# Mutating an antibody Fv against a phage protein

An aspartate on the target, a phage protein, kept unusual company: the starting antibody Fv met it with a lysine, but also set acidic side chains right beside it. Everything I describe, structures and binding outcomes alike, came from computation, and nothing was measured at the bench.

The target sequence: MIEIDIKADLERLTGLSAYPVALPSSVLEGIVYQRISDPKMITGLAKTSLVQARFQITFQIPNDYSKALKLEKTVLSAWEGITHGYIGSYPVQAVQRGNFIQYKEEQTENRVIWRVTRDFIMTYPEDAE

The starting Fv: VH: QVQLVESGGGVVRPGRSLRLSCAASGFTISDSKMNWVRQAPGKGLEWVAYIESLVDDKYYRDSVKGRFTISRDDSKNTLYLQMNSLRTEDTAVYYCAREYTEFIEGVGYVDRIDVWGLGTTVTVSS VL: DIVMTQSPLSLSVTPGEPASISCRSSQSLVRTNGKSYLDWYLQKPGHSPQLLIYLASRLDSGVPDRFSGSGSGTEYTLKISRVEAEDVGVYYCMQDYDFPYTFGQGTKLEIK

I mark the binder's heavy and light chains H: and L:, and leave target residues unprefixed. Numbering runs sequentially along each chain.

That aspartate was Asp64, salt-bridged to H:Lys33 and flanked by H:Glu52 and H:Asp111. Its neighbour Asn63 met H:Tyr59 and L:Phe99, while H:Tyr109 lay along a target helix. Each mutant was made from the best design so far, the incumbent, and compared with it.

## 1. L:Asn33Asp

I'd call L:Asn33Asp neutral for predicted binding, and it was not kept. This CDR-L1 asparagine had no lasting partner on the target. Aspartate only brought a negative charge near Glu29, a repulsion that apparently cost little.

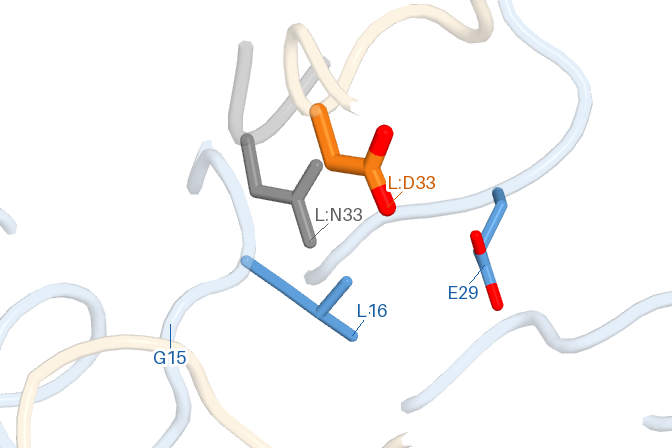
L:Asn33Asp beside Gly15, Leu16 and Glu29, with the old side chain gray, the new one orange and target residues blue. Only one of the repeated predictions is pictured each time, with dashes for its possible hydrogen bonds; the discussion ignores those that don't recur across predictions.

## 2. H:Tyr109Gln

The modelled grip of the H:Tyr109Gln mutant loosened sharply. From CDR-H3, the tyrosine had rested against Lys67, Lys70 and Leu71 and hydrogen-bonded to Thr74. The mutant could not be placed reliably, but I infer that glutamine lacked the broad face needed to cover the leucine and the lysines' hydrocarbon stems. Tyrosine stayed.

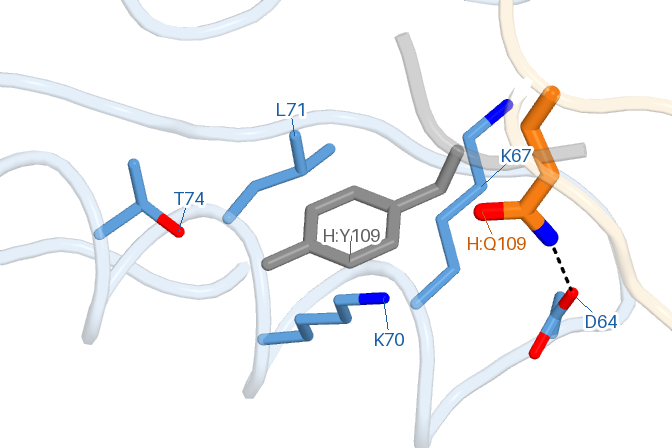
H:Tyr109Gln with Lys67, Lys70, Leu71 and Thr74.

## 3. H:Glu52Asp

When H:Glu52Asp was made, predicted binding went far down, so glutamate remained. Despite the like charge of Asp64, this CDR-H2 residue had nestled against Asp64 and Tyr65 and hydrogen-bonded to their backbone. No dependable complex emerged with aspartate, which keeps the charge but, being one carbon shorter, may have lacked the reach.

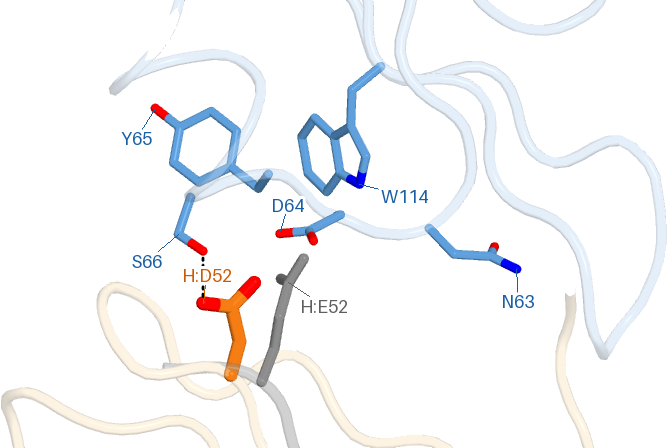
H:Glu52Asp near Asn63, Asp64, Tyr65 and Trp114.

## 4. H:Asp57Gln + H:Tyr59Gln + H:Phe103Tyr + H:Tyr109Gln

Built from the incumbent, H:Asp57Gln + H:Tyr59Gln + H:Phe103Tyr + H:Tyr109Gln was predicted to be a much weaker binder and was dropped. H:Asp57 had formed a salt bridge with Lys104, H:Tyr59 had hydrogen-bonded to Asn63 and touched Asn110, and H:Phe103 had covered Leu13 and Thr14. The new contacts were uncertain. Since H:Tyr109Gln alone had been so damaging, I cannot judge the other mutations.

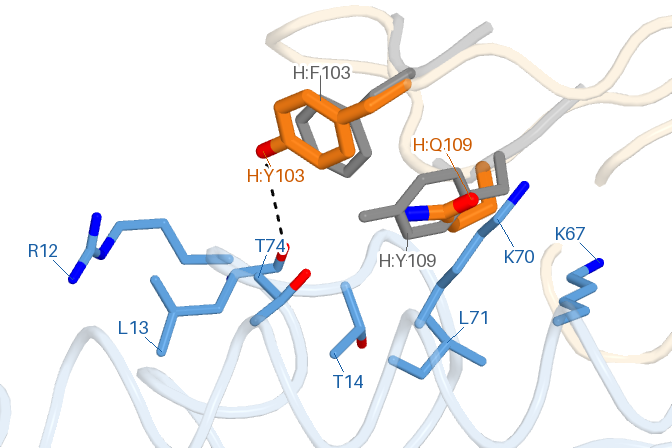
H:Tyr109Gln + H:Phe103Tyr with Leu13, Thr14, Leu71 and Thr74.

## 5. H:Lys33His + H:Tyr50Leu + L:Thr32Leu + L:Pro100Gln

I'd call H:Lys33His + H:Tyr50Leu + L:Thr32Leu + L:Pro100Gln a heavy loser for predicted binding, and the incumbent stood. The last three positions had only grazed Asn63, Ser17 and Asn110, respectively, whereas H:Lys33 had paired with Asp64. Histidine, shorter and mostly uncharged, would probably forfeit that salt bridge, but with simultaneous changes and no trustworthy structure, the blame stayed unassigned.

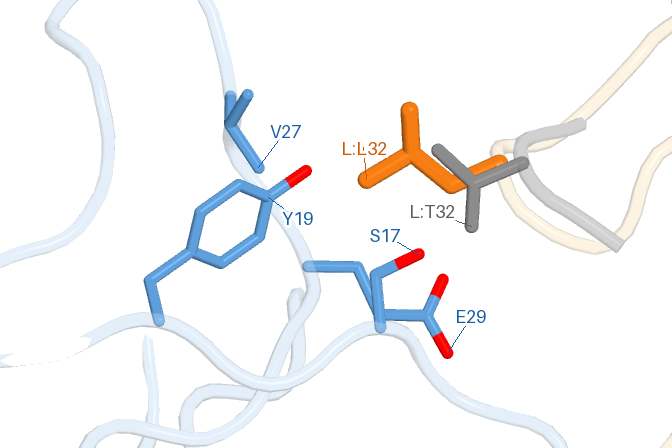
L:Thr32Leu beside Ser17, Tyr19, Val27 and Glu29.

## 6. L:Asn33Glu

The computed grip of the L:Asn33Glu mutant tightened, and it became the incumbent. Where asparagine had made no steady contact, glutamate brushed Ser17. Elsewhere, L:Tyr37 gained a hydrogen bond to Glu29, while H:Glu52 lost its bond to the Asp64 backbone and its packing against Asp64 and Tyr65. Perhaps glutamate's length let its charge avoid Glu29 as aspartate's had not, though these contacts hardly explained the gain.

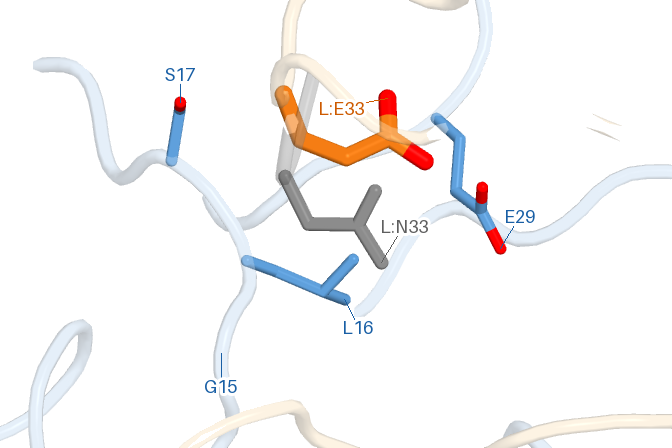
L:Asn33Glu near Gly15, Leu16, Ser17 and Glu29.

## 7. H:Tyr59Lys + H:Gly108Asn + H:Tyr109Asp + H:Asp111Lys

With H:Tyr59Lys + H:Gly108Asn + H:Tyr109Asp + H:Asp111Lys, predicted binding fell steeply, and none was kept. Charges replaced the rings at Asn63 and along the helix, a side chain was added where glycine had skimmed Thr14 and Gly15, and the charge near Asp64 was reversed. That reversal looked attractive on paper, but the complex was too uncertain to read, and any benefit may have been swamped by losing the tyrosines.

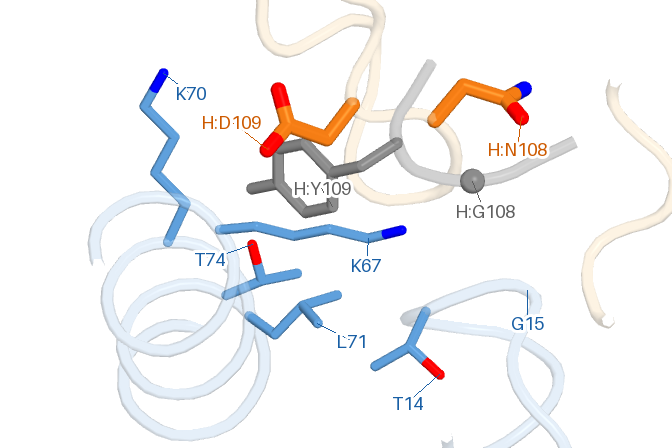
H:Tyr109Asp + H:Gly108Asn with Thr14, Gly15, Lys67 and Leu71.

## 8. H:Tyr109His

Made from the incumbent, H:Tyr109His was a far weaker binder in prediction and was set aside. Tyrosine's contacts with Lys67, Lys70, Leu71 and Thr74 gave way to no credible arrangement. Aromaticity alone seemed insufficient: histidine is smaller and more polar, and probably could not both cover Leu71 and reach Thr74.

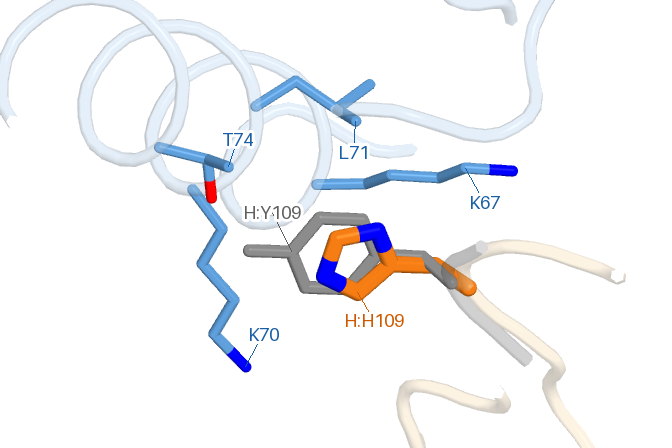
H:Tyr109His against Lys67, Lys70, Leu71 and Thr74.

## 9. H:Tyr59Trp

I'd call H:Tyr59Trp neutral for modelled binding, so tyrosine stayed. In CDR-H2, tryptophan gave up the hydrogen bond to Asn63 but lay against Asn63, Asn110 and Val112, while H:Lys65 stopped leaning on Glu109. Broader packing plausibly offset those losses.

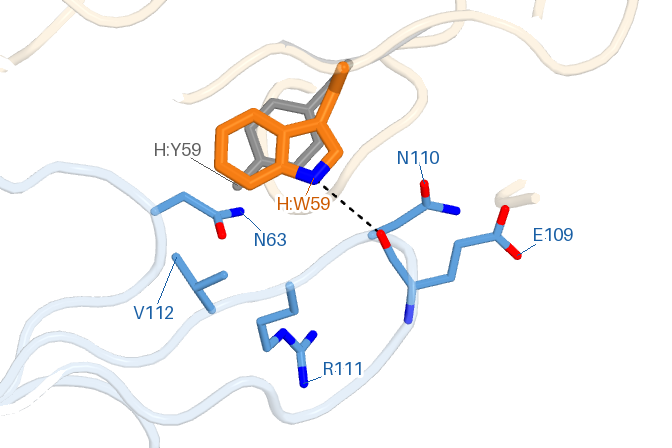
H:Tyr59Trp among Asn63, Glu109, Asn110 and Val112.

## 10. L:Asp98Gln

The predicted grip of the L:Asp98Gln mutant tightened, making it the incumbent, with L:Asn33Glu retained. In CDR-L3, a salt bridge to Arg111 became a hydrogen bond to the same residue. A charged group pays heavily for shedding water, so the longer, neutral amide may have held that arginine more cheaply.

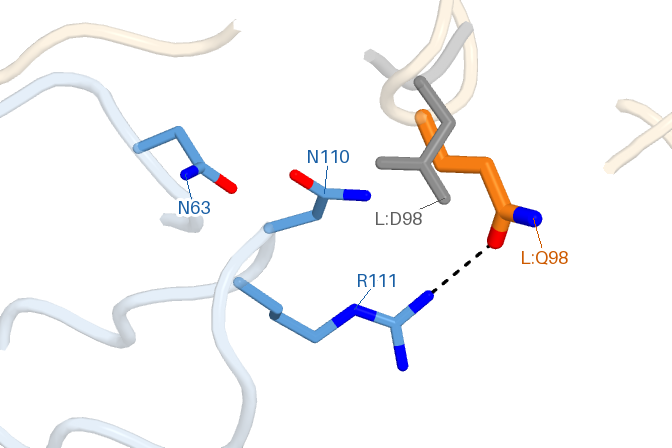
L:Asp98Gln beside Asn63, Asn110 and Arg111.

## 11. H:Ser32Asp + H:Leu54Ile + L:Tyr37Met + L:Arg58Asn

When H:Ser32Asp + H:Leu54Ile + L:Tyr37Met + L:Arg58Asn was made, computed binding went far up, and all four were carried forward. Isoleucine sat against Tyr65 and Ser66, as leucine had. Methionine surrendered tyrosine's hydrogen bonds to Glu29 and Lys67, and the other two positions had no stable target contact before or after.

The new contacts appeared elsewhere. H:Tyr50 hydrogen-bonded to the Asn63 backbone, and H:Glu52 pressed against Asn63 and hydrogen-bonded to Trp114, although H:Tyr109 left Lys70. I suspect the interface resettled, but no single mutation can take the credit.

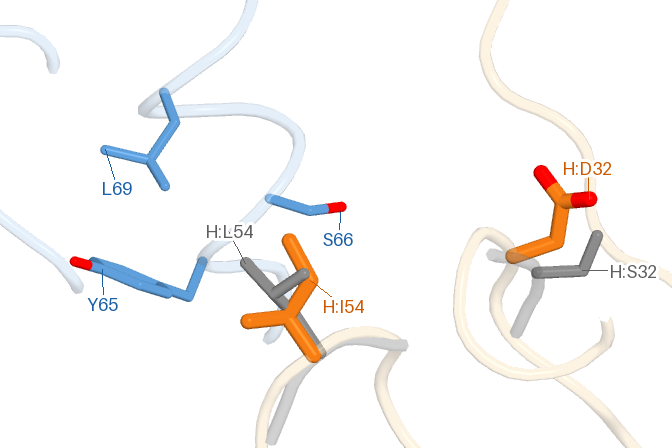
H:Leu54Ile + H:Ser32Asp with Tyr65, Ser66 and Leu69.

## 12. L:Phe99His

Built from the new incumbent, L:Phe99His was predicted to be neither stronger nor weaker, and was not adopted. The CDR-L3 phenylalanine had touched Asn63 and Asn110; histidine kept only Asn63 but added a hydrogen bond to it, apparently an even trade. Meanwhile H:Tyr59 picked up Val112, and H:Lys65 lost its packing against Glu109.

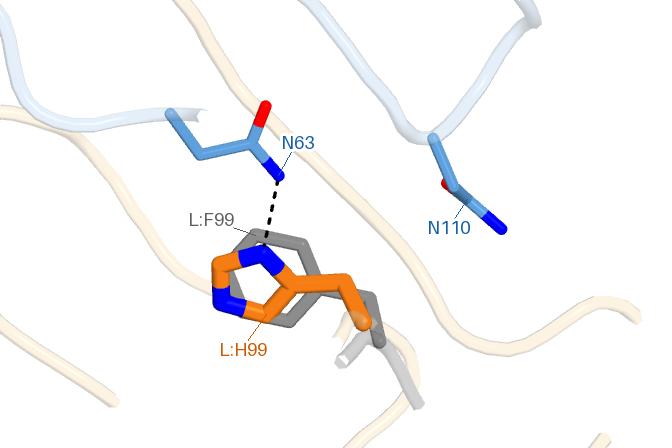
L:Phe99His next to Asn63 and Asn110.

## 13. H:Glu52Asn

I'd call H:Glu52Asn a big loser for predicted binding, and glutamate stayed. Its hydrogen bonds to Trp114 and the Tyr65 backbone, and its packing against Asn63 and Asp64, were exchanged for a bond to the Asn63 backbone. H:Tyr50 lost its own bond there, and H:Tyr59 and H:Lys65 lost packing, though L:Thr32 gained some against Glu29. Both aspartate and asparagine had now fared badly, suggesting that reach mattered more than relieving repulsion with Asp64.

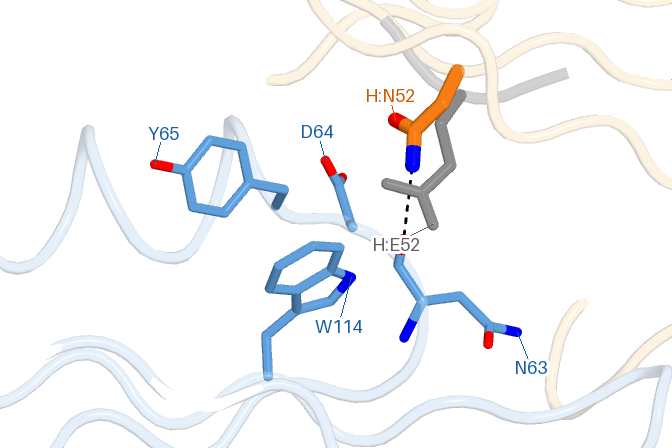
H:Glu52Asn among Asn63, Asp64, Tyr65 and Trp114.

## 14. H:Thr101Glu

The modelled grip of the H:Thr101Glu mutant loosened, and it was discarded. This CDR-H3 glutamate preserved threonine's contact with Lys67 and added a salt bridge to Lys70, which H:Tyr109 also touched again. But it brought more negative charge near Asp64, while H:Tyr50 lost its bond to Asn63 and H:Glu52 lost Asn63 and Trp114. That disruption probably outweighed the new bridge.

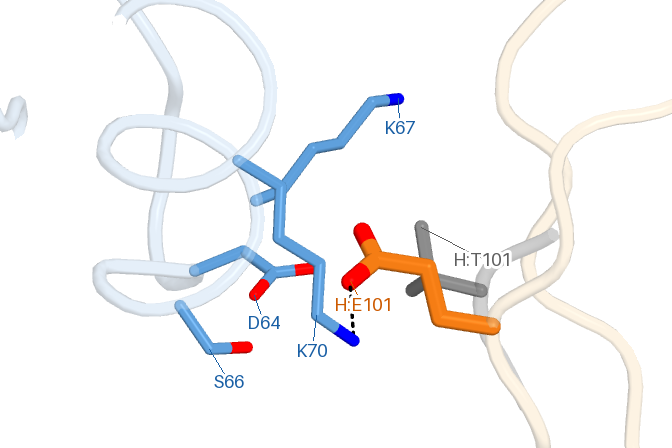
H:Thr101Glu near Asp64, Ser66, Lys67 and Lys70.

## 15. L:Phe99Tyr

With L:Phe99Tyr, predicted binding went down, so phenylalanine remained. Either ring rested against Asn63 and Asn110. The losses were in CDR-L1, where L:Arg31 gave up backbone-to-backbone hydrogen bonds with Leu28 and Glu29, and L:Lys35 its packing against Gly15. The added hydroxyl may have shifted the light chain, but the local contacts did not show how.

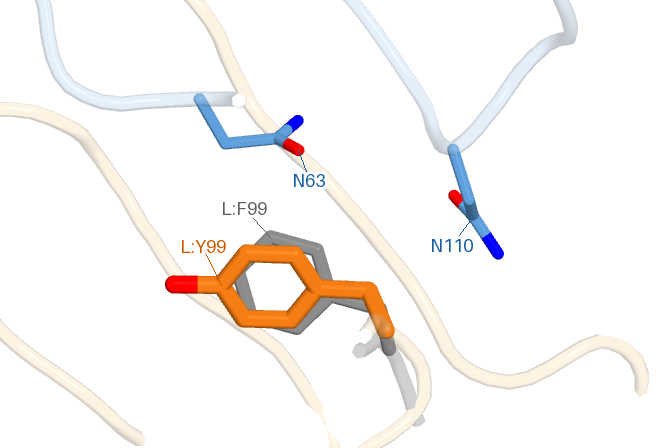
L:Phe99Tyr beside Asn63 and Asn110.

## What this target wants

The best design was mutant 11, carrying H:Ser32Asp + H:Leu54Ile + L:Asn33Glu + L:Tyr37Met + L:Arg58Asn + L:Asp98Gln. It was predicted to bind far better than the start, with a confidently modelled interface.

Its sequence: VH: QVQLVESGGGVVRPGRSLRLSCAASGFTISDDKMNWVRQAPGKGLEWVAYIESIVDDKYYRDSVKGRFTISRDDSKNTLYLQMNSLRTEDTAVYYCAREYTEFIEGVGYVDRIDVWGLGTTVTVSS VL: DIVMTQSPLSLSVTPGEPASISCRSSQSLVRTEGKSMLDWYLQKPGHSPQLLIYLASNLDSGVPDRFSGSGSGTEYTLKISRVEAEDVGVYYCMQDYQFPYTFGQGTKLEIK

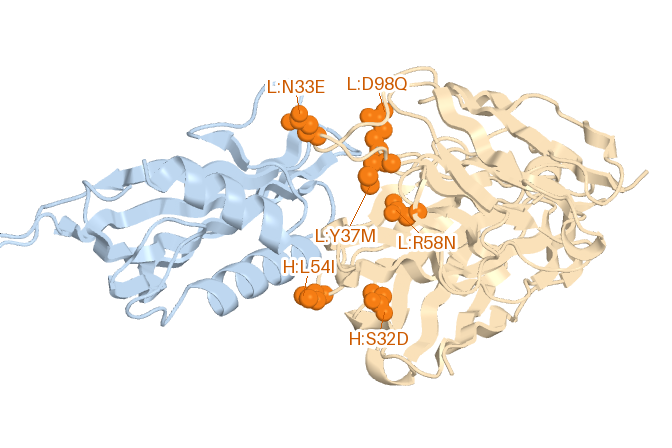
The final complex, with the target pale blue, the binder pale orange and side chains that differ from the start as orange spheres.

The predictions most clearly favored a full-sized tyrosine at H:109, finally covering Thr14, Leu71 and Thr74, and a glutamate at H:52, long enough to reach Trp114 and the Tyr65 backbone. Around Asn63 they accepted rings: tyrosine or tryptophan at H:59, and phenylalanine or histidine at L:99. They preferred neutral glutamine at L:98, facing Arg111, and glutamate at L:33, in a loop that held the target largely by its backbone. The salt bridges from H:Lys33 to Asp64 and H:Asp57 to Lys104 persisted but were never tested alone, and mutant 11's four mutations were supported only as a set.

The same predictions argued against shortening H:Glu52, putting smaller polar residues at H:109, adding an acid at H:101 beside Asp64, or giving L:Phe99 a hydroxyl.